# Reading a Binder Surface: DNA-Deoxyinosine Glycosylase from Mycoplasmatota

The binder covers a patch of target surface with mixed character. Asp88 and Ala89 lie on a helix near Lys117 and Arg92. Beside them is a shallow, mostly nonpolar strip: Gly115, Ala116, Pro135, Leu136 and Pro137. Asn143, Met146 and Arg154 complete the site.

The target is DNA-deoxyinosine glycosylase, possibly one domain of it. The binder is a 65-residue minibinder. Its helix 1 supplies Glu30, which lies against the target's Ala89 and forms a salt bridge with Lys117. Helix 2 supplies most of the rest: Asp44, Gln48, Leu51, Asn52, Ile55 and Asp59, the last in a salt bridge with the target's Arg154.

All structures here are computer models, and each verdict that a mutation helps, harms or leaves binding alone is likewise computed, not measured.

Each trial mutates the template, the best design so far. A mutation set joins the template only if predicted binding improves.

Target sequence: MERLTHGFPPLVRTHSTILILGSFPSVKSRESAFFYMHPQNKFWRILTDVYGDDFVGADIDAKTALLFKHGLALYDVVEACAIHGSGDASIRNVVPSDLEKIMAGTGIRKIVINGAKAWQLFQKYDAAYLAIAVPLPSTSPANAAMPYDTLLERWKQALSID

Starting binder, the first template: SEFSKEELRIIYAALIKLKEFLRQQAKYIEKHAGDDEEGSELADALSQQGLNAKIAARDVLRAIQ

Folding the sequences together gives this model.
């Protein structure tokens, strides 16, 4: 069990309208200092199929530019914790992220929660924002049983500009 | 053919019970084996299946309206 901090900053701009929150970065994401870098995580593929821009092929700077082009902000619910590897079930001793600070001065009107652990922790620590939050099936390998087209449809509806 | 409103209410209740069962199983494994890699993977998968059941239940509830 290792005590870790998040290790890299939120991706947010004043024009961001949707905040996407996971639980805590995977080992690969922590090593890369960027979000959703585990090769089996479908997050970037999902965004590519929702928006039509090539998030998958983009490098980190280009991924960031594409996120901001579409009004997206990224962070995680956990700022620090004790964790073993990438397992969400091993998360202990949570220091929650400061969502009020992250959202200050932005146009964020909707929060999208990526997966069960993030949703559990969000309800515990961020109840003040529940009215604008929607939980989604996880893009991580923990949700491998869900067919990709089903996963995509859920994410597409939540990220819809309609 | 489509489900009736009464059938949808039964499906909704079943999905809520499934969600609660999966969450209880995930919590049990998290408490007793969550620090082990295999236990953590199982608990994460069960937690995610529980969330998926909850989301399906919300869709069923909307269809009753």
């Amino acid at each position: 069990m290792e005590r870790l901090t998040h290790g890299f900053p939120p991706l947010v701009r004043t024009h961001s309208t949707i905040l996407i929150l996971g639980s805590f970065p995977s080992v690969k994401s922590r090593e890369s200092a960027f979000f959703y870098m585990h090769p089996q995580n479908k997050f970037w593929r999902i965004l590519t199929d929702v928006y039509g821009d090539d998030f998958v092929g983009a490098d980190i700077d280009a991924k960031t530019a594409l996120l901001f082009k579409h009004g997206l902000a990224l962070y995680d619910v956990v700022e620090a914790c004790a964790i073993h590897g990438s397992g969400d079930a091993s998360i202990r001793n949570v220091v929650p992220s400061d969502l009020e600070k992250i959202m200050a001065g932005t146009g964020i009107r909707k929060i999208v929660i990526n997966g069960a652990k993030a949703w559990q922790l969000f309800q515990k620590y961020d109840a003040a924002y529940l009215a604008i939050a929607v939980p989604l099936p996880s893009t991580s390998p923990a949700n491998a049983a869900m067919p990709y087209d089903t996963l995509l449809e859920r994410w597409k509806q939540a990220l819809s500009i309609d | 053919s489509e489900f009736s409103k009464e059938e949808l209410r039964i499906i909704y209740a079943a999905l809520i019970k499934l969600k609660e069962f999966l969450r209880q199983q995930a919590k049990y494994i998290e408490k007793h084996a969550g620090d082990d890699e295999e236990g953590s993977e199982l608990a994460d998968a069960l937690s995610q299946q529980g969330l998926n059941a909850k989301i399906a239940a919300r869709d069923v509830l909307r269809a009753i309206q």

## Trial 1: Glu30 to Leu, Leu51 to Phe

Problem: What happens when helix 1 gives up a charge and helix 2 gains an aromatic ring? In the template, Glu30 rests on the target's Ala89 and pairs with Lys117, while Leu51 contacts Gly115, Ala116 and Pro135.

Solution: Predicted binding is unchanged, so the template stays. Leu30 keeps Ala89 but loses the salt bridge. Phe51 keeps its old contacts and adds the target's Trp119, while Gln48 loses Pro137 and Ile55 loses Arg154. The larger ring may offset the lost charge pair, though the two mutations are not separated.

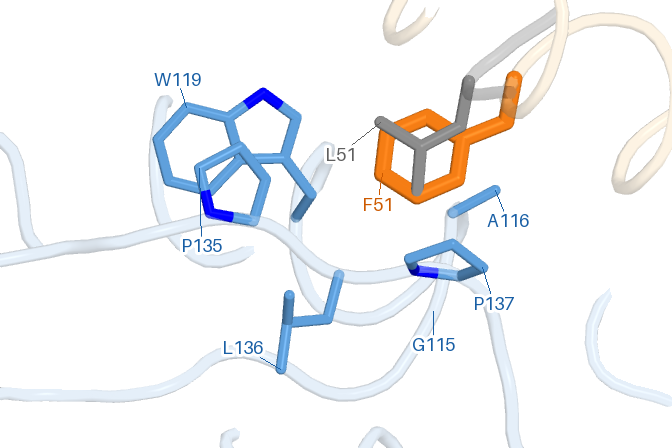
Leu51 to Phe, with the old side chain gray, the new one orange, and the target's Gly115, Ala116, Trp119, Pro135, Leu136 and Pro137 blue. Throughout, dashed lines are the polar contacts of just the one model drawn; some don't hold up in repeat predictions, and the text doesn't count them.

## Trial 2: Asp44 to Ser

Problem: Can a small, neutral side chain replace Asp44 on helix 2? The aspartate hydrogen-bonds to the backbone of the target's Asp88 and Ala89, and also lies against Asp88.

Solution: The mutation is computed to be strongly unfavorable, and the template stays. The model finds no reliable placement for the variant, so there are no new contacts to read. Serine is shorter and uncharged, and probably cannot replace what the aspartate does here.

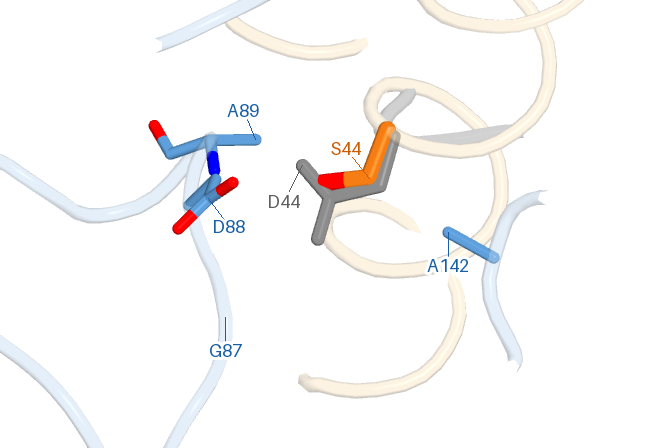
Asp44 to Ser, the variant laid onto the earlier design's pose, with the target's Gly87, Asp88, Ala89 and Ala142.

## Trial 3: Asn52 to Val

Problem: Does position 52, on helix 2, need a polar group? Asn52 hydrogen-bonds to the target's Asn143 and touches Met146.

Solution: The valine variant is expected to be a weaker binder, so it is not carried forward. Its modelled position is too uncertain to give contacts. A likely reason is that valine's nonpolar side chain cannot hydrogen-bond to Asn143.

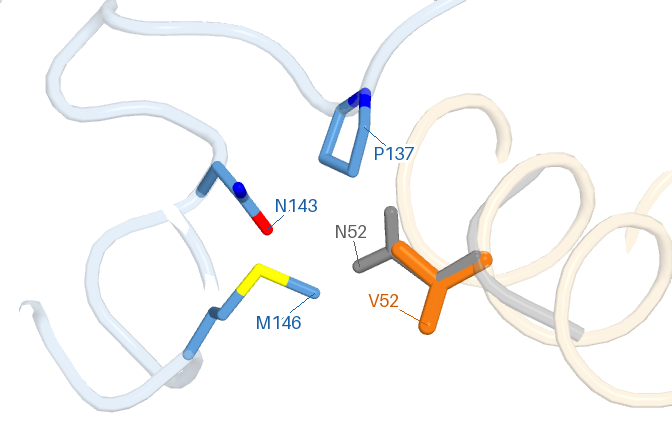
Asn52 to Val, with the target's Pro137, Asn143 and Met146.

## Trial 4: Gln48 to Glu

Problem: What does a negative charge do at position 48, in the middle of helix 2? Gln48 hydrogen-bonds to the backbone of the target's Ala116 and contacts Pro137, Ser138 and Asn143.

Solution: This single mutation is predicted to boost binding by a large margin, and Glu48 enters the template. It keeps the hydrogen bond to Ala116, loses Pro137, and gains Gly115, Ala142 and packing against Ala116. It also sits near the target's Asp88, which has the same charge. The broader contact may outweigh that repulsion.

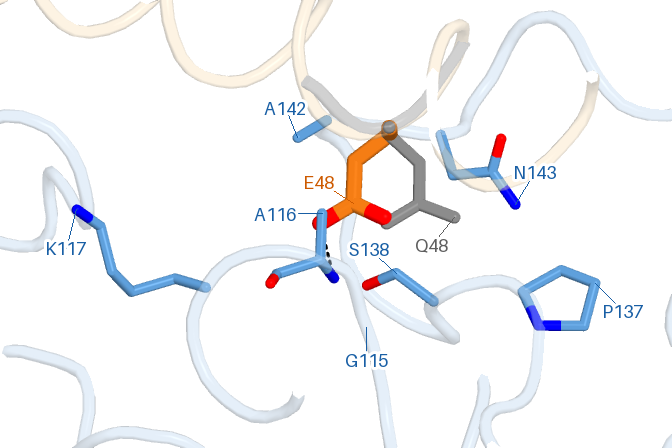
Gln48 to Glu, with the target's Gly115, Ala116, Lys117, Pro137, Ser138, Ala142 and Asn143.

## Trial 5: Asn52 to Asp

Problem: Trial 3 removes the polar group at position 52. What if it stays polar but becomes charged? Asn52 still hydrogen-bonds to the target's Asn143 and touches Met146.

Solution: Predicted binding is reduced, and the template keeps Asn52. Asp52 makes the same listed contacts, the hydrogen bond included, so the contacts do not explain the loss. The added negative charge is the obvious difference, but its effect cannot be read from the model.

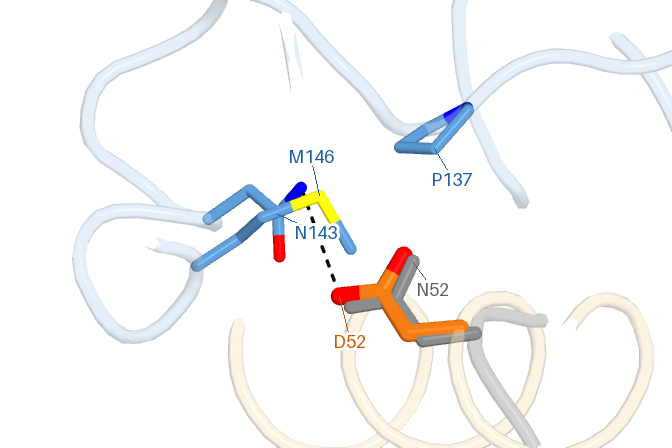
Asn52 to Asp, with the target's Pro137, Asn143 and Met146.

## Trial 6: Glu48 to Ile, Leu51 to Val

Problem: Can this stretch of helix 2 work with two branched, nonpolar side chains? Glu48 hydrogen-bonds to the backbone of the target's Ala116 and reaches Gly115, Ser138, Ala142 and Asn143. Leu51 covers Gly115, Ala116 and Pro135.

Solution: Far from it: the pair is computed to be strongly unfavorable, and the template stands. Neither new side chain has a trustworthy modelled position. Isoleucine cannot make glutamate's hydrogen bond and valine is smaller than leucine, so either could contribute.

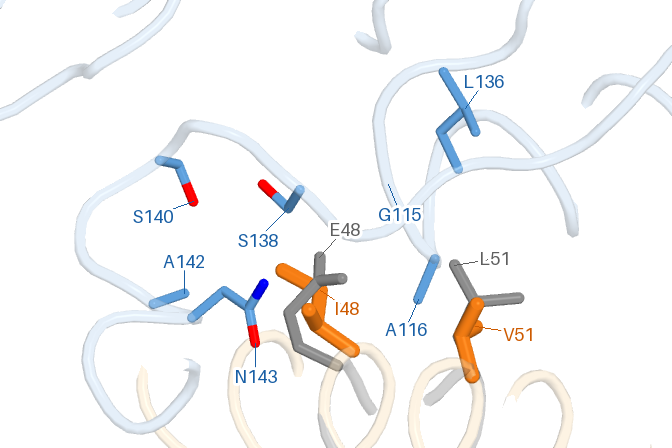
Glu48 to Ile and Leu51 to Val, the variant laid onto the earlier design's pose, with the target's Gly115, Ala116, Leu136, Ser138, Ser140, Ala142 and Asn143.

## Trial 7: Asp36 to Thr

Problem: Does the charge on Asp36, in the loop between the helices, matter? This residue has no lasting contact with the target.

Solution: Predicted binding is unchanged, and the template stays as it is. Thr36 makes no lasting contact either, which fits a position that contributes little directly.

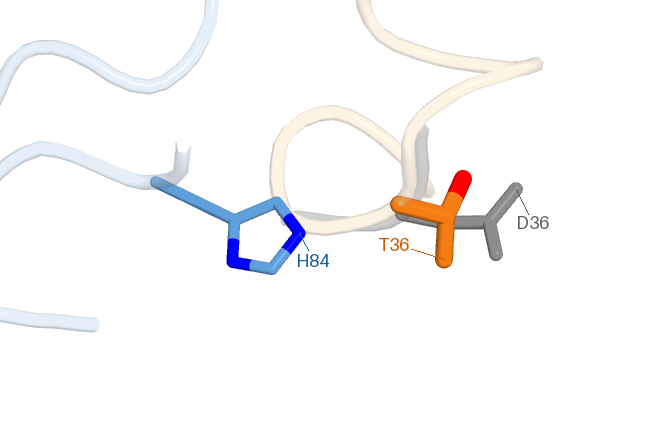
Asp36 to Thr, with the target's His84.

## Trial 8: Ile55 to Glu

Problem: Can position 55 on helix 2 carry a charge? Ile55 lies against the target's Leu136, Pro137 and Arg154.

Solution: The mutation is predicted to diminish binding severely, so Ile55 remains. No dependable pose emerges for Glu55. Arg154 might seem a natural partner for glutamate, but placing a charge beside Leu136 and Pro137 is probably costly.

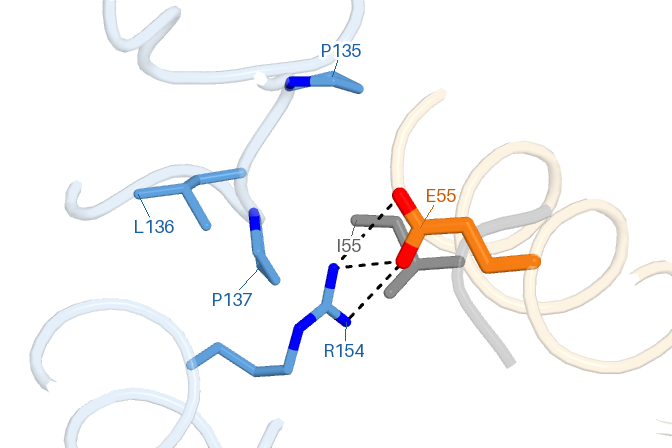
Ile55 to Glu, with the target's Pro135, Leu136, Pro137 and Arg154.

## Trial 9: Ala45 to Thr, Glu48 to Asp, Ile55 to Leu

Problem: How do three modest changes along helix 2 combine? Ala45 only grazes the target's Ala142. Glu48 has its hydrogen bond to Ala116 and its wide set of contacts, and Ile55 touches Leu136, Pro137 and Arg154.

Solution: The trio is expected to be a weaker binder, and the template does not change. Thr45 gains a hydrogen bond to the backbone of Ala142, and Leu55 keeps all of isoleucine's contacts. Asp48 keeps its hydrogen bond but, of its packing contacts, only Asn143. The shorter acid may reach less of the surface, although the trial does not isolate it.

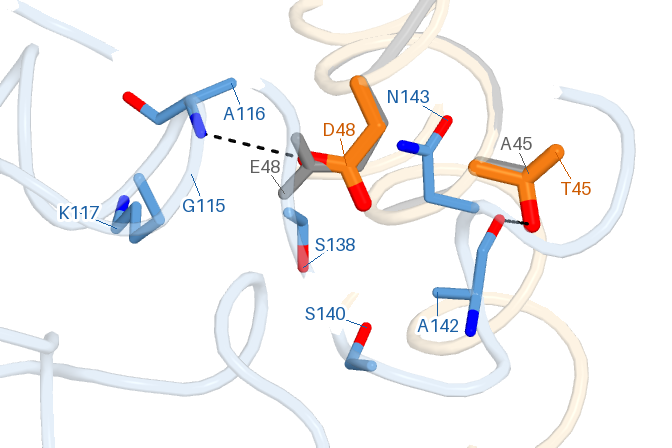
Glu48 to Asp and Ala45 to Thr, with the target's Gly115, Ala116, Lys117, Ser138, Ser140, Ala142 and Asn143.

## Trial 10: Ile55 to Leu, Arg58 to Gln

Problem: What if Leu55 returns, this time with a neutral residue at position 58? Ile55 contacts the target's Leu136, Pro137 and Arg154, while Arg58 just reaches Pro135.

Solution: Predicted binding is improved, and both mutations join the template. Locally the contacts shrink: Leu55 keeps only Pro137, and Gln58 has no lasting contact. Elsewhere, the binder's Glu30 gains a salt bridge with the target's Arg92, and Glu48 no longer sits near Asp88. Those charge changes may help, but the contacts give no complete explanation.

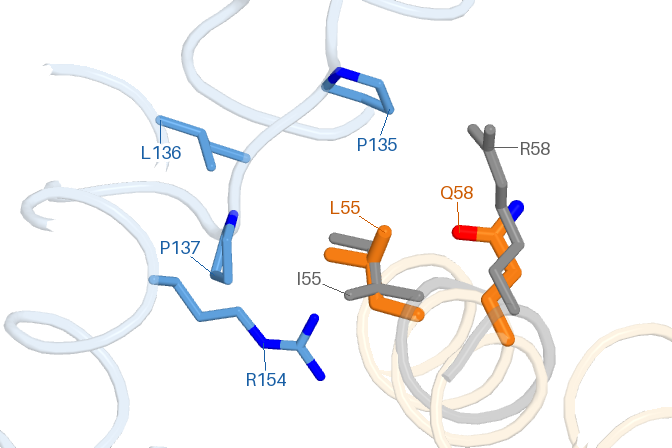
Ile55 to Leu and Arg58 to Gln, with the target's Pro135, Leu136, Pro137 and Arg154.

## Trial 11: Glu30 to Gly, Asp44 to Leu

Problem: Can the binder lose two acids at once? Glu30 now forms salt bridges with the target's Arg92 and Lys117, and rests on Ala89. Asp44 hydrogen-bonds to the backbone of Asp88 and Ala89.

Solution: The double mutant is predicted to be a much weaker binder, and the template keeps both acids. Gly30 has only marginal contact with Arg92. Leu44 touches Asp88 and Ala142 but cannot make the hydrogen bonds. A new hydrogen bond from the binder's Glu37 to the target's Ser86 does not rescue the design. Losing both charges is a likely cause, with the shares unknown.

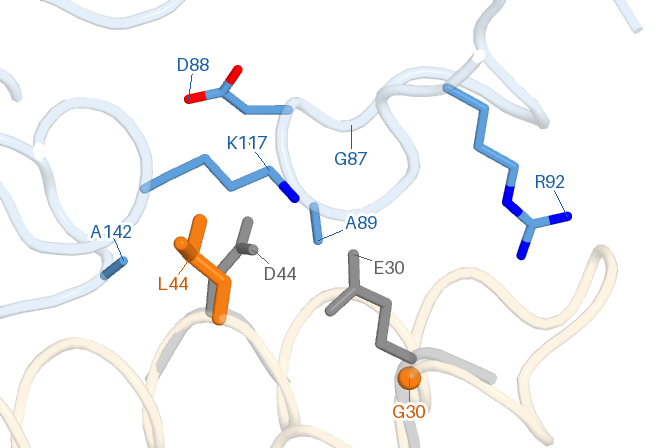
Asp44 to Leu and Glu30 to Gly, with the target's Gly87, Asp88, Ala89, Arg92, Lys117 and Ala142.

## Trial 12: Asp35 to Lys, Glu48 to Met

Problem: What follows from reversing a charge in the loop and removing one from helix 2? Asp35 touches the target's Met1 and forms a salt bridge with Arg92. Glu48 holds the backbone of Ala116 and its neighbors.

Solution: The pair is computed to be strongly unfavorable, so neither mutation is kept. The model gives no firm position for either residue. Lys35 would bring a positive charge toward Arg92, and Met48 lacks glutamate's charge; either may hurt.

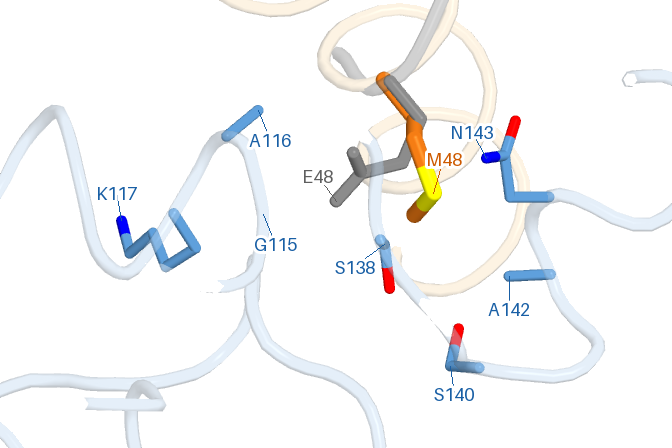
Glu48 to Met, with the target's Gly115, Ala116, Lys117, Ser138, Ser140, Ala142 and Asn143.

## Trial 13: Glu41 to Phe, Ala45 to Thr, Lys54 to Gln

Problem: Can quiet positions on helix 2 be put to use? Glu41 has no lasting contact, Ala45 brushes the target's Ala142, and Lys54 brushes Trp119.

Solution: The set is predicted to boost binding, and all three mutations enter the template. Phe41 now lies against the target's Pro141 and Ala142, while Thr45 and Gln54 touch as lightly as before. The new nonpolar contact is a plausible reason, though the trial does not isolate Phe41.

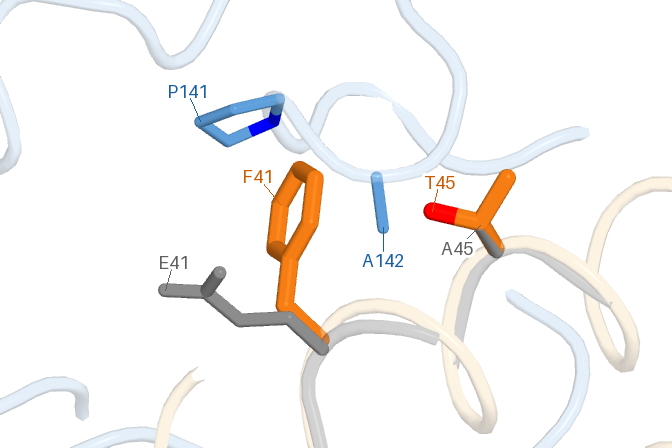
Glu41 to Phe and Ala45 to Thr, with the target's Pro141 and Ala142.

## Trial 14: Arg23 to Tyr, Glu30 to Ile, Asp35 to Glu

Problem: How much depends on the charges of helix 1 and the loop? Arg23 has no lasting contact. Glu30 rests on the target's Ala89 and pairs with Arg92 and Lys117, and Asp35 uses its backbone to hydrogen-bond to His84.

Solution: Predicted binding is unchanged, and the template stays. Ile30 keeps Ala89 but loses both salt bridges, Glu35 shifts to Met1, and Tyr23 adds nothing lasting. Leu51 also loses Pro135. Gains and losses may cancel, but the contacts do not show how.

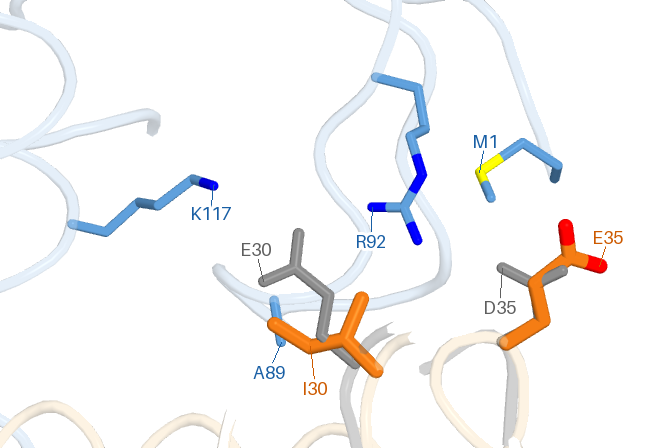
Glu30 to Ile and Asp35 to Glu, with the target's Met1, Ala89, Arg92 and Lys117.

## Trial 15: Ile29 to Val, Thr45 to Ser, Leu51 to Met

Problem: Does a longer, more flexible side chain suit position 51? Leu51 covers the target's Gly115, Ala116 and Pro135. Ile29 has no lasting contact, and Thr45 only skims Ala142.

Solution: This combination is expected to be a weaker binder and is set aside. Met51 adds Trp119 and Leu136, and Ser45 hydrogen-bonds to the backbone of Ala142. Yet Glu30 loses its salt bridge with Lys117, and Glu48 loses Ala142. Those losses may outweigh the gains, but no single mutation can be blamed.

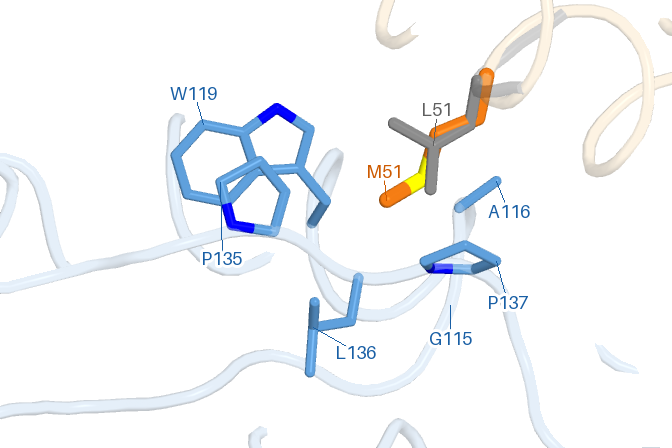
Leu51 to Met, with the target's Gly115, Ala116, Trp119, Pro135, Leu136 and Pro137.

## Trial 16: Glu30 to Gln

Problem: Does position 30 need its charge when nothing else is mutated? Glu30 rests on the target's Ala89 and forms salt bridges with Arg92 and Lys117.

Solution: Apparently not: predicted binding is unchanged, and the template keeps Glu30. Gln30 loses both salt bridges but touches Ala89 and Ser90. Contact with the helix surface may be enough here.

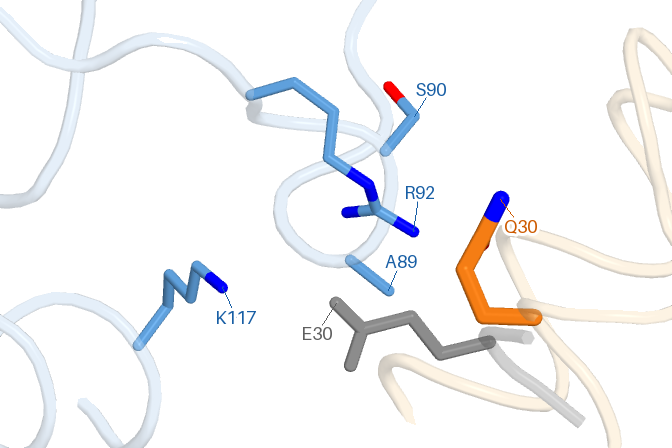
Glu30 to Gln, with the target's Ala89, Ser90, Arg92 and Lys117.

## Trial 17: Glu30 to Asp

Problem: What if position 30 keeps its charge on a shorter side chain? The starting contacts are the same: the target's Ala89, Arg92 and Lys117.

Solution: Predicted binding is reduced, and Glu30 stays. Asp30 keeps Ala89 and the salt bridge with Arg92 but loses Lys117. The shorter reach may matter, yet glutamine loses both salt bridges at no predicted cost, so charge pairing alone does not explain the result.

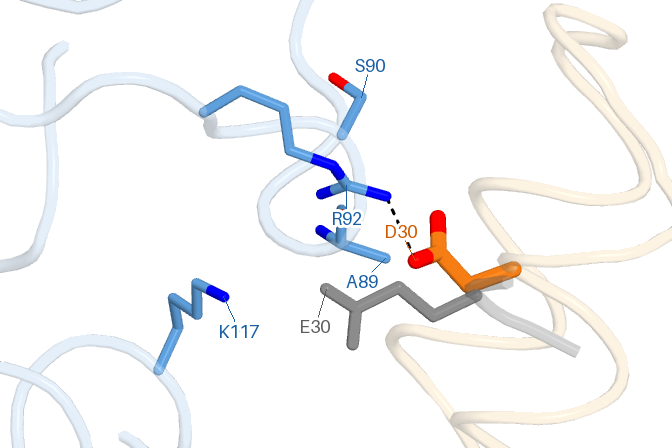
Glu30 to Asp, with the target's Ala89, Ser90, Arg92 and Lys117.

## Trial 18: Asp44 to Glu, Ser47 to Ala, Gln54 to Glu

Problem: Is any acid good enough at position 44? Asp44 hydrogen-bonds to the backbone of the target's Asp88 and Ala89, despite sitting near the like charge of Asp88. Ser47 and Gln54 make only slight contact, with Ala116 and Trp119.

Solution: The set is predicted to diminish binding, and the template stands. Glu44 still lies against Asp88 but loses the hydrogen bonds, leaving the like charges close together. Ala47 and Glu54 touch as lightly as before. The longer acid may fit this spot poorly, though three mutations arrive together.

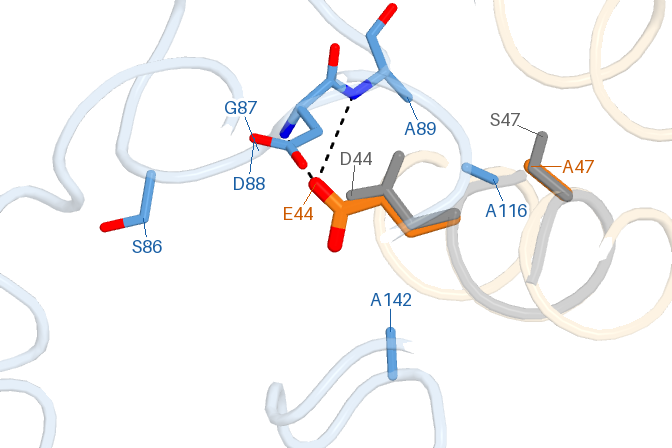
Asp44 to Glu and Ser47 to Ala, with the target's Ser86, Gly87, Asp88, Ala89, Ala116 and Ala142.

## The Final Template

The best design overall is the template set in trial 13. It carries Phe41, Thr45, Glu48, Gln54, Leu55 and Gln58, and is predicted to be a much stronger binder than the starting design.

Final binder: SEFSKEELRIIYAALIKLKEFLRQQAKYIEKHAGDDEEGSFLADTLSEQGLNAQLAAQDVLRAIQ

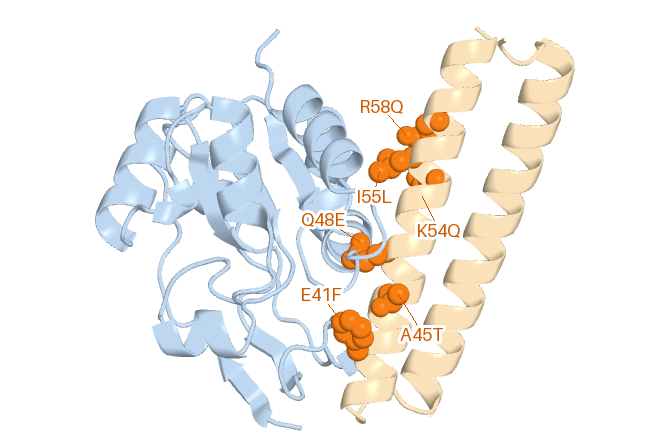
The whole final complex, with the target pale blue, the binder pale orange, and the side chains that differ from the start shown as orange spheres.

## What This Target Wants from a Binder

The predictions favor a helix that combines well-placed polar groups with nonpolar contacts. Position 44 favors aspartate, which hydrogen-bonds to the backbone at Asp88 and Ala89. Serine alone fares far worse, and leucine and glutamate appear only in losing sets. Position 48 favors glutamate, the clearest single gain. Aspartate, isoleucine and methionine there all come in losing combinations.

Position 52 favors a neutral, polar asparagine facing the target's Asn143, since valine and aspartate each reduce predicted binding alone. Position 55 calls for a nonpolar side chain near Pro137, and glutamate is to be avoided. Leucine belongs to one improved set and one reduced set, so its advantage over isoleucine is unproven. At position 51, leucine holds its place: phenylalanine appears in an unchanged set, valine and methionine in losing ones.

Position 30 is more forgiving. Glutamine is neutral alone, and leucine and isoleucine appear in unchanged sets, but aspartate is worse and glycine belongs to a badly losing pair. An aromatic residue at position 41 looks promising against Pro141 and Ala142, though it is untested alone. In the loop, a positive charge at position 35 is a risk near Arg92, again without isolated proof. Asp59 keeps its salt bridge with Arg154 and is never varied, so its importance remains an open question.